# Side-chain changes in a nanobody against a bacterial L,D-transpeptidase domain

The surface this nanobody covers is a largely hydrophobic patch of strands, bordered by loops and the end of the target chain. The target is a bacterial protein containing an L,D-transpeptidase catalytic domain. All structures here are predicted, and the binding outcomes are computed from them rather than measured.

Target sequence: MYFIIVSVGKQELYLVRDAKVVHEYPVSTSKFGTGNKEGSNKTPLGLHRIVSKIGKNAKRGEIFKARRRIGKIAHSAGKAKEDLITTRILRLQGLERGVNKGTGIDSFARHIYIHGTPQEHLVGKPASHGCIRMKNSDIKALFEQVPRGTFVLITRM

Starting nanobody: EVKLVESGGGLVQPGGSLRLSCAASGSTSSLFFMGWYRQTPGKQRDLVADILINGNSSYGDSVKGRFTISRDNTKNTVYLQMNSLKPEDTAVYYCYGIDYSFRSYWGQGTQVTVSS

The predicted pose of the binder on its target:
Amino acid sequence: MYFIIVSVGKQELYLVRDAKVVHEYPVSTSKFGTGNKEGSNKTPLGLHRIVSKIGKNAKRGEIFKARRRIGKIAHSAGKAKEDLITTRILRLQGLERGVNKGTGIDSFARHIYIHGTPQEHLVGKPASHGCIRMKNSDIKALFEQVPRGTFVLITRM
Amino acid sequence: EVKLVESGGGLVQPGGSLRLSCAASGSTSSLFFMGWYRQTPGKQRDLVADILINGNSSYGDSVKGRFTISRDNTKNTVYLQMNSLKPEDTAVYYCYGIDYSFRSYWGQGTQVTVSS
């Protein structure tokens, strides 16, 4: 059984199977820090799970808007003003009432994802607006390995 | 059925110390992740500190350097040593844990009040 630990402190994602780290990926979490409040642009903490996997068969760098492929490829992050979502989306649901689940603090309602980014040079540093961003090759690999329902623990460690 | 029971809360003067404990009962296995959140009226629950079964830990920004989290895995117990307490540390402190089946548990909370 797989589960995921996201370390905000280290800007890393650990894929764990049978109590062993089998893969380690750099990530980019929020440049505004950690927090659960809607509108804060902070990365939420605590236990989540993957409830949707979006973008099977999408091309590397393919842009999504509103969780839909738009048929365009993001080639360079240096020109984009938007925090673009590319390649694959893993949508998270918070599991901790009063922390990341419930009115005003709900990770699912806040659209917290693990997803690809054209700003791959920023991966490894806090640079998002709440989501957990990965290099496009890395999110593609992670997406292929983990099923829906995989637990994701987001920590400051 | 796992149940988390907090103890050690109370009234303390500014600059003082308290030690909170949280014991898991009814469990046959260790909780791999334990910690503390706190809440004041009208606010969200905020991370105080957390700790993995291997001892790796983290702290909220407002308590780093003053609070220390530790655990005794043989007793399924987590501790929070709170030093240099300030009035803004006044809150209900909730113990939190996750077992290896990814069930989460919350204690009922213990009041900490820092005032002269």

Numbering runs sequentially along each chain, without an antibody scheme. Each candidate is built on and compared with the reference, meaning the best design so far.

## Leu52 to Val and Ser57 to Ala

In the binder's CDR2, Leu52 packs against target Met157, while Ser57 only grazes it. Given both changes, the candidate is expected to fall far short of the reference in binding. Val52 still reaches Met157, but Ala57 has no steady contact, and binder Phe33 loses its hold on the methionine. Either change could be responsible.

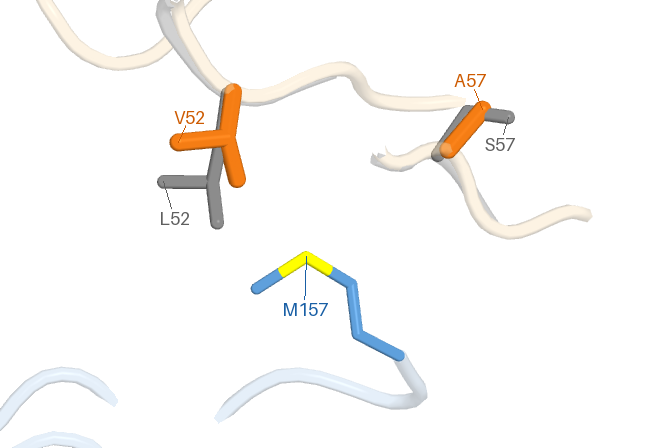
Leu52 to Val and Ser57 to Ala beside target Met157, with old side chains gray, new ones orange and target residues blue. These views use one predicted model apiece and draw its polar contacts as dashes; the description keeps to bonds found in a majority of the models.

## Ser58 to Gln

Binder Ser58, also in CDR2, sits against target Arg156 and Met157. Where it becomes glutamine, predicted affinity drops sharply. No reliable pose emerges, possibly because the longer side chain lacks room.

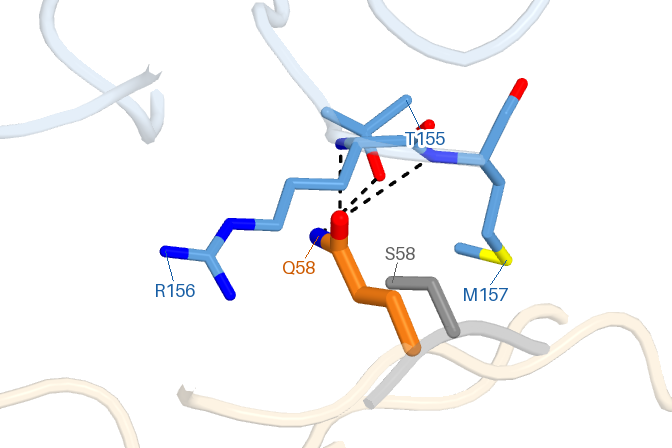
Ser58 to Gln near target Thr155, Arg156 and Met157.

## Leu52 to Asp

This change puts a charge where the binder's leucine meets target Met157. Next to the reference, the candidate is predicted to bind far worse. Its placement is uncertain; a carboxylate is probably a poor partner for methionine's greasy side chain.

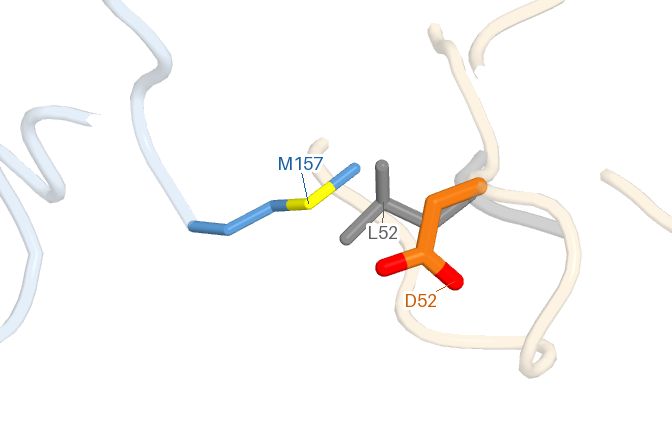
Leu52 to Asp, overlaid on the reference pose beside target Met157.

## Ser57 to Leu

Binder Ser57 lies at the fringe of target Met157. With leucine here, the candidate is expected to fall short of the reference. Leu57 also only brushes the methionine, so the added bulk gains no packing, though the contacts don't explain the decline.

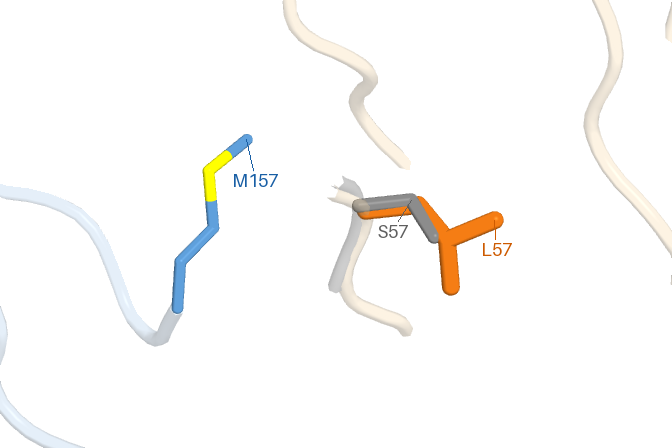
Ser57 to Leu near target Met157.

## Phe33 to Gly and Tyr59 to Phe

Binder Phe33 in CDR1 covers target Leu153, Thr155 and Met157, and Tyr59 in CDR2 makes a backbone hydrogen bond to target Arg156. With both changed, modelled affinity falls steeply. There is no dependable pose. Losing the Phe33 ring is a plausible cause, but the pair doesn't isolate it.

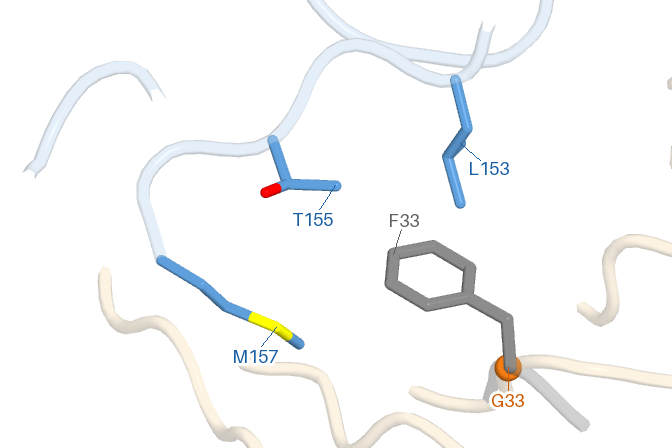
Phe33 to Gly, overlaid on the reference pose with target Leu153, Thr155 and Met157.

## Tyr96 to Leu and Phe102 to Leu

In the binder's CDR3, Tyr96 packs against and hydrogen-bonds to target Glu96, while Phe102 rests on target Phe3, Leu47 and Phe151. Compared with the reference, the double change is predicted to bind much worse. The complex cannot be modelled with confidence. Leucine offers neither a hydroxyl nor a flat ring, and either loss might matter.

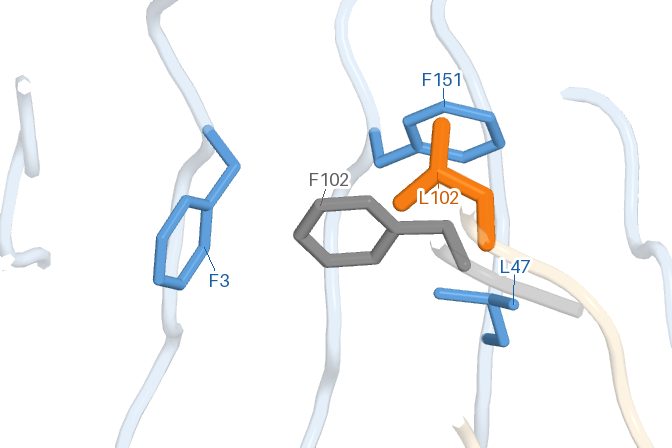
Phe102 to Leu, overlaid on the reference pose with target Phe3, Leu47 and Phe151.

## Phe33 to Leu

Here the binder's ring over target Leu153, Thr155 and Met157 is replaced on its own. Given leucine, the candidate is expected to trail the reference by a wide margin. No convincing pose appears, suggesting that hydrophobicity is not enough and the ring's breadth matters.

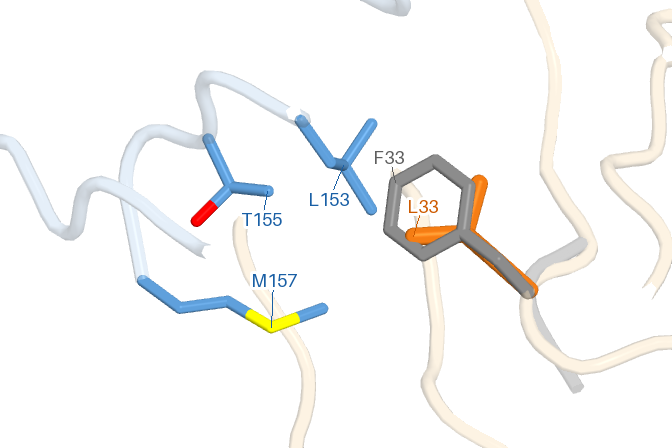
Phe33 to Leu, overlaid on the reference pose with target Leu153, Thr155 and Met157.

## Ser58 to Asn and Ile98 to Leu

Binder Ser58 touches target Arg156 and Met157, and Ile98 in CDR3 lies on target Leu47 and Leu153. Where both change, computed affinity plunges. The pose is unresolved. Extra size at 58 or shifted branching at 98 could each spoil a close fit.

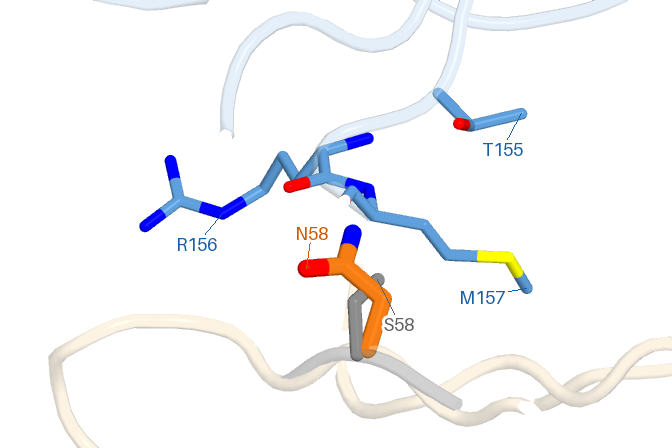
Ser58 to Asn, overlaid on the reference pose with target Thr155, Arg156 and Met157.

## Asn56 to Ala and Ser58 to Pro

Binder Asn56 in CDR2 skims target Met157, and Ser58 contacts both Arg156 and Met157. Beside the reference, this candidate is predicted to bind far worse. It has no trustworthy pose. Proline may distort the CDR2 backbone, although the alanine's part is unknown.

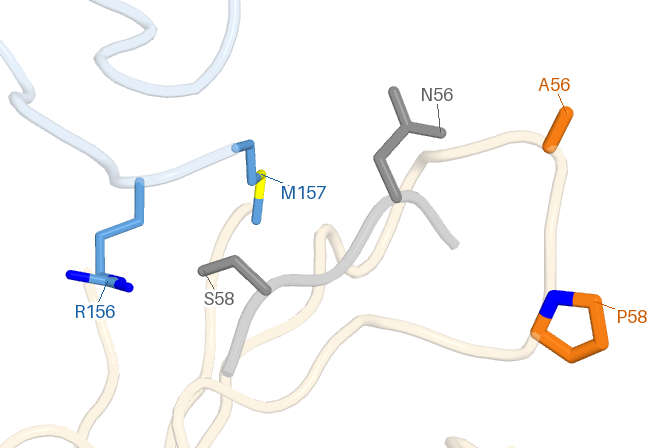
Asn56 to Ala and Ser58 to Pro, overlaid on the reference pose with target Arg156 and Met157.

## Phe33 to Glu and Leu52 to Tyr

Both binder residues pack on target Met157, with Phe33 also reaching Leu153 and Thr155. Given this pair, binding is expected to fall well below the reference. The binder finds no clear placement. Glutamate would bring charge onto a mostly nonpolar surface and tyrosine might crowd it, but their effects cannot be separated.

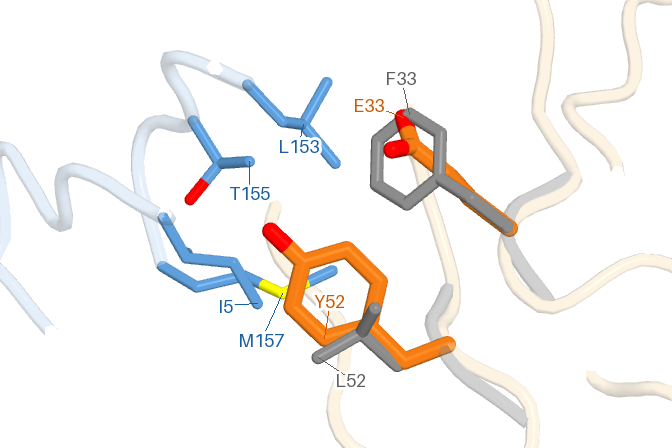
Phe33 to Glu and Leu52 to Tyr, overlaid on the reference pose with target Ile5, Leu153, Thr155 and Met157.

## Ile51 to Leu

Binder Ile51 in CDR2 has only marginal contact with target Met157. Where it becomes leucine, predicted affinity drops heavily. The pose is uncertain, and so slight a contact doesn't explain the result. Isoleucine may support CDR2 from within the nanobody.

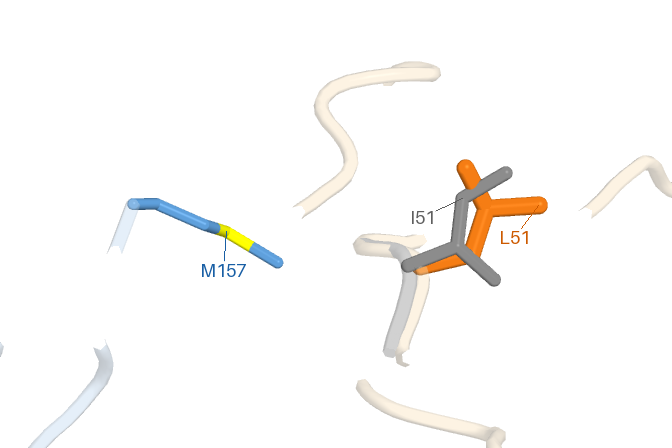
Ile51 to Leu, overlaid on the reference pose near target Met157.

## Asn56 to Lys

Binder Asn56 only just reaches target Met157. Next to the reference, the lysine candidate is predicted to bind better. Lys56 packs against Met157, probably through its long hydrocarbon stem, and this seems to outweigh sitting near the like charge of target Lys10. This candidate becomes the reference.

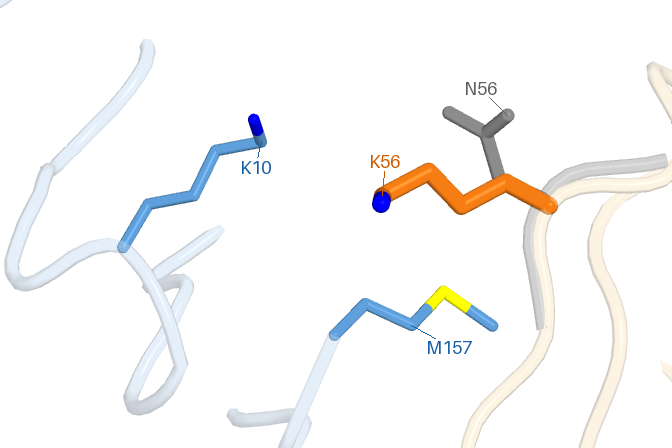
Asn56 to Lys with target Lys10 and Met157.

## Ser58 to Asn

The binder's serine against target Arg156 and Met157 now becomes asparagine with no accompanying change. This candidate is expected to fall far short of the Lys56 reference. No reliable pose forms. Together with the glutamine result, that suggests little room for a larger side chain.

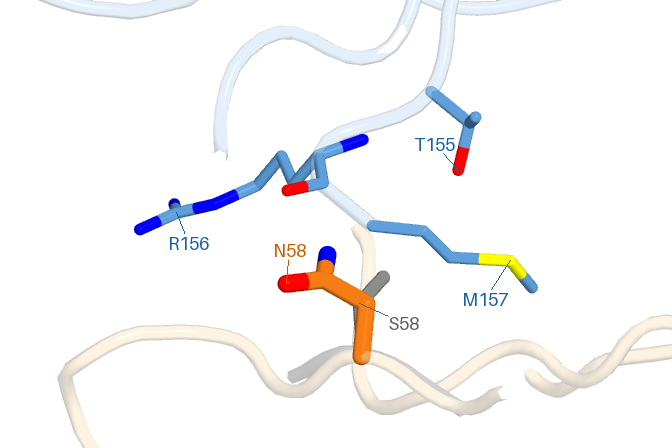
Ser58 to Asn near target Thr155, Arg156 and Met157.

## Tyr59 to Glu

Binder Tyr59 holds target Arg156 through a backbone hydrogen bond. Where glutamate replaces it, modelled affinity is roughly preserved. Glu59 scarcely meets Arg156, while binder Asp50 gains packing on target Met157. The tyrosine appears dispensable, but with no clear gain the reference stays.

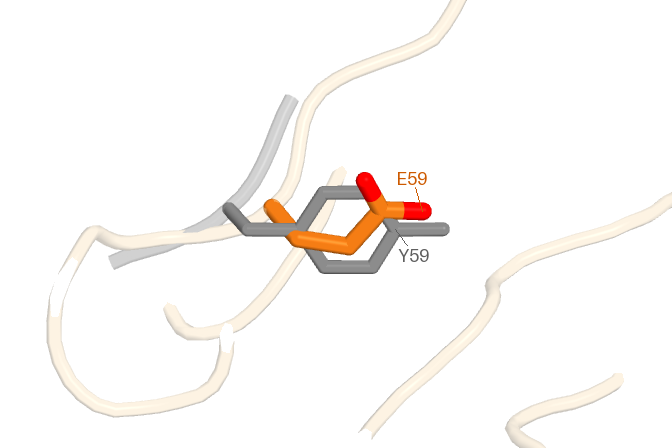
Tyr59 to Glu, with no target residue close enough to be drawn.

## Leu52 to Val

This time the binder's leucine against target Met157 is shortened by itself. Relative to the reference, the candidate is predicted to bind about equally well. Val52 keeps the contact, so a smaller hydrophobic residue seems sufficient. That casts suspicion on Ala57 in the earlier pair, though that candidate also lacked Lys56. The reference keeps Leu52.

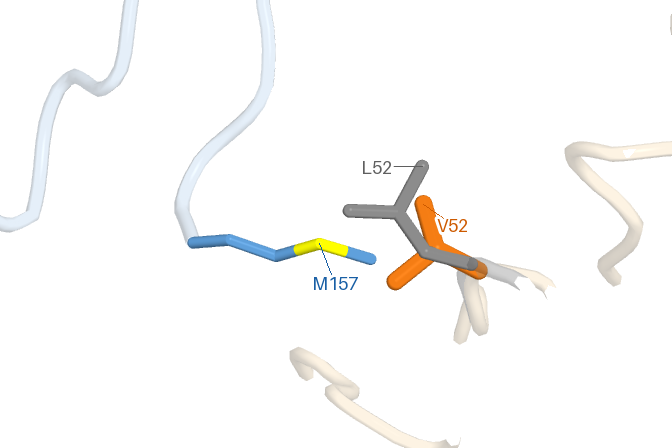
Leu52 to Val beside target Met157.

## Phe33 to Tyr and Tyr59 to Lys

In the current reference, binder Phe33 packs on target Leu153 and Met157, and Tyr59 has its backbone bond to target Arg156. Given both changes, the candidate is expected to surpass the reference. Tyr33 keeps both ring contacts, while Lys59 only brushes Arg156.

Elsewhere, binder Asp50 gains packing on target Met157, and binder Phe102 on target Leu47. The binder's own Leu47 loses target Leu45, and its Asp61 loses a salt bridge to target Arg156. The interface may have settled slightly differently, but neither change can take the credit alone. Both carry forward into the new reference.

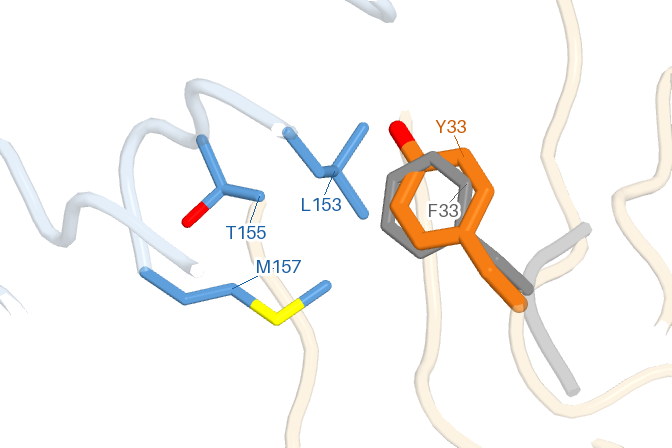
Phe33 to Tyr with target Leu153, Thr155 and Met157.

## Asp50 to Thr

Binder Asp50 in CDR2 now rests against target Met157. Where it becomes threonine, predicted affinity falls sharply. No dependable pose remains. Threonine's branching may fit badly, or the carboxylate may help organize neighboring binder residues; the contacts don't settle which.

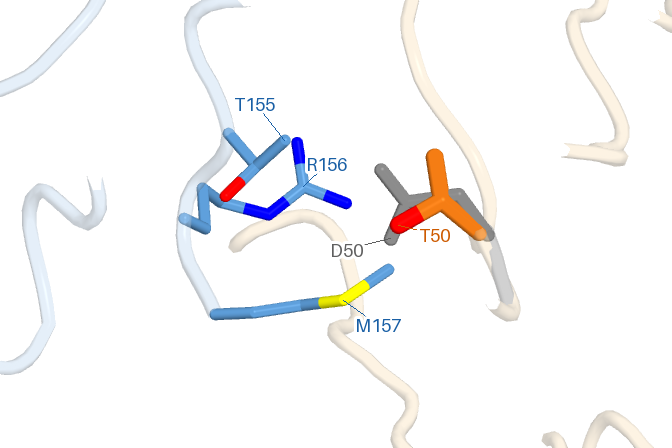
Asp50 to Thr, overlaid on the reference pose with target Thr155, Arg156 and Met157.

## What this target wants from a binder

The best design carries Phe33 to Tyr, Asn56 to Lys and Tyr59 to Lys. It has a confidently modelled interface and is predicted to bind far better than the start.

Final nanobody: EVKLVESGGGLVQPGGSLRLSCAASGSTSSLFYMGWYRQTPGKQRDLVADILINGKSSKGDSVKGRFTISRDNTKNTVYLQMNSLKPEDTAVYYCYGIDYSFRSYWGQGTQVTVSS

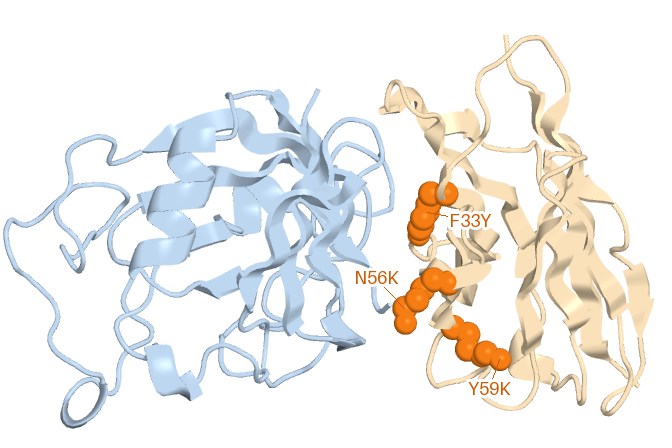
The whole final complex, with the target pale blue, the binder pale orange and the changed side chains as orange spheres.

The predictions favor enclosing target Met157 with an aromatic ring at binder position 33, leucine or valine at 52, Lys56 and Asp50. Position 59 is more permissive, accommodating either charge.

On the target's strands, the favored design keeps binder Phe32, Tyr33 and Ile98 against Leu153, and binder Phe102 against Phe3, Leu47 and Phe151. Binder Tyr96, Ser104 and Trp106 hydrogen-bond to target Glu96, while framework Tyr37 and Trp106 cover target Val99. Apart from position 33, these residues were changed only in pairs or not at all, so their individual importance is inferred from the structure.

The predictions also favor keeping binder Ile51, Ser57 and the small Ser58. They argue against removing the ring at 33, putting aspartate at 52 or threonine at 50, and assuming that a similar side chain is a safe substitute around Met157.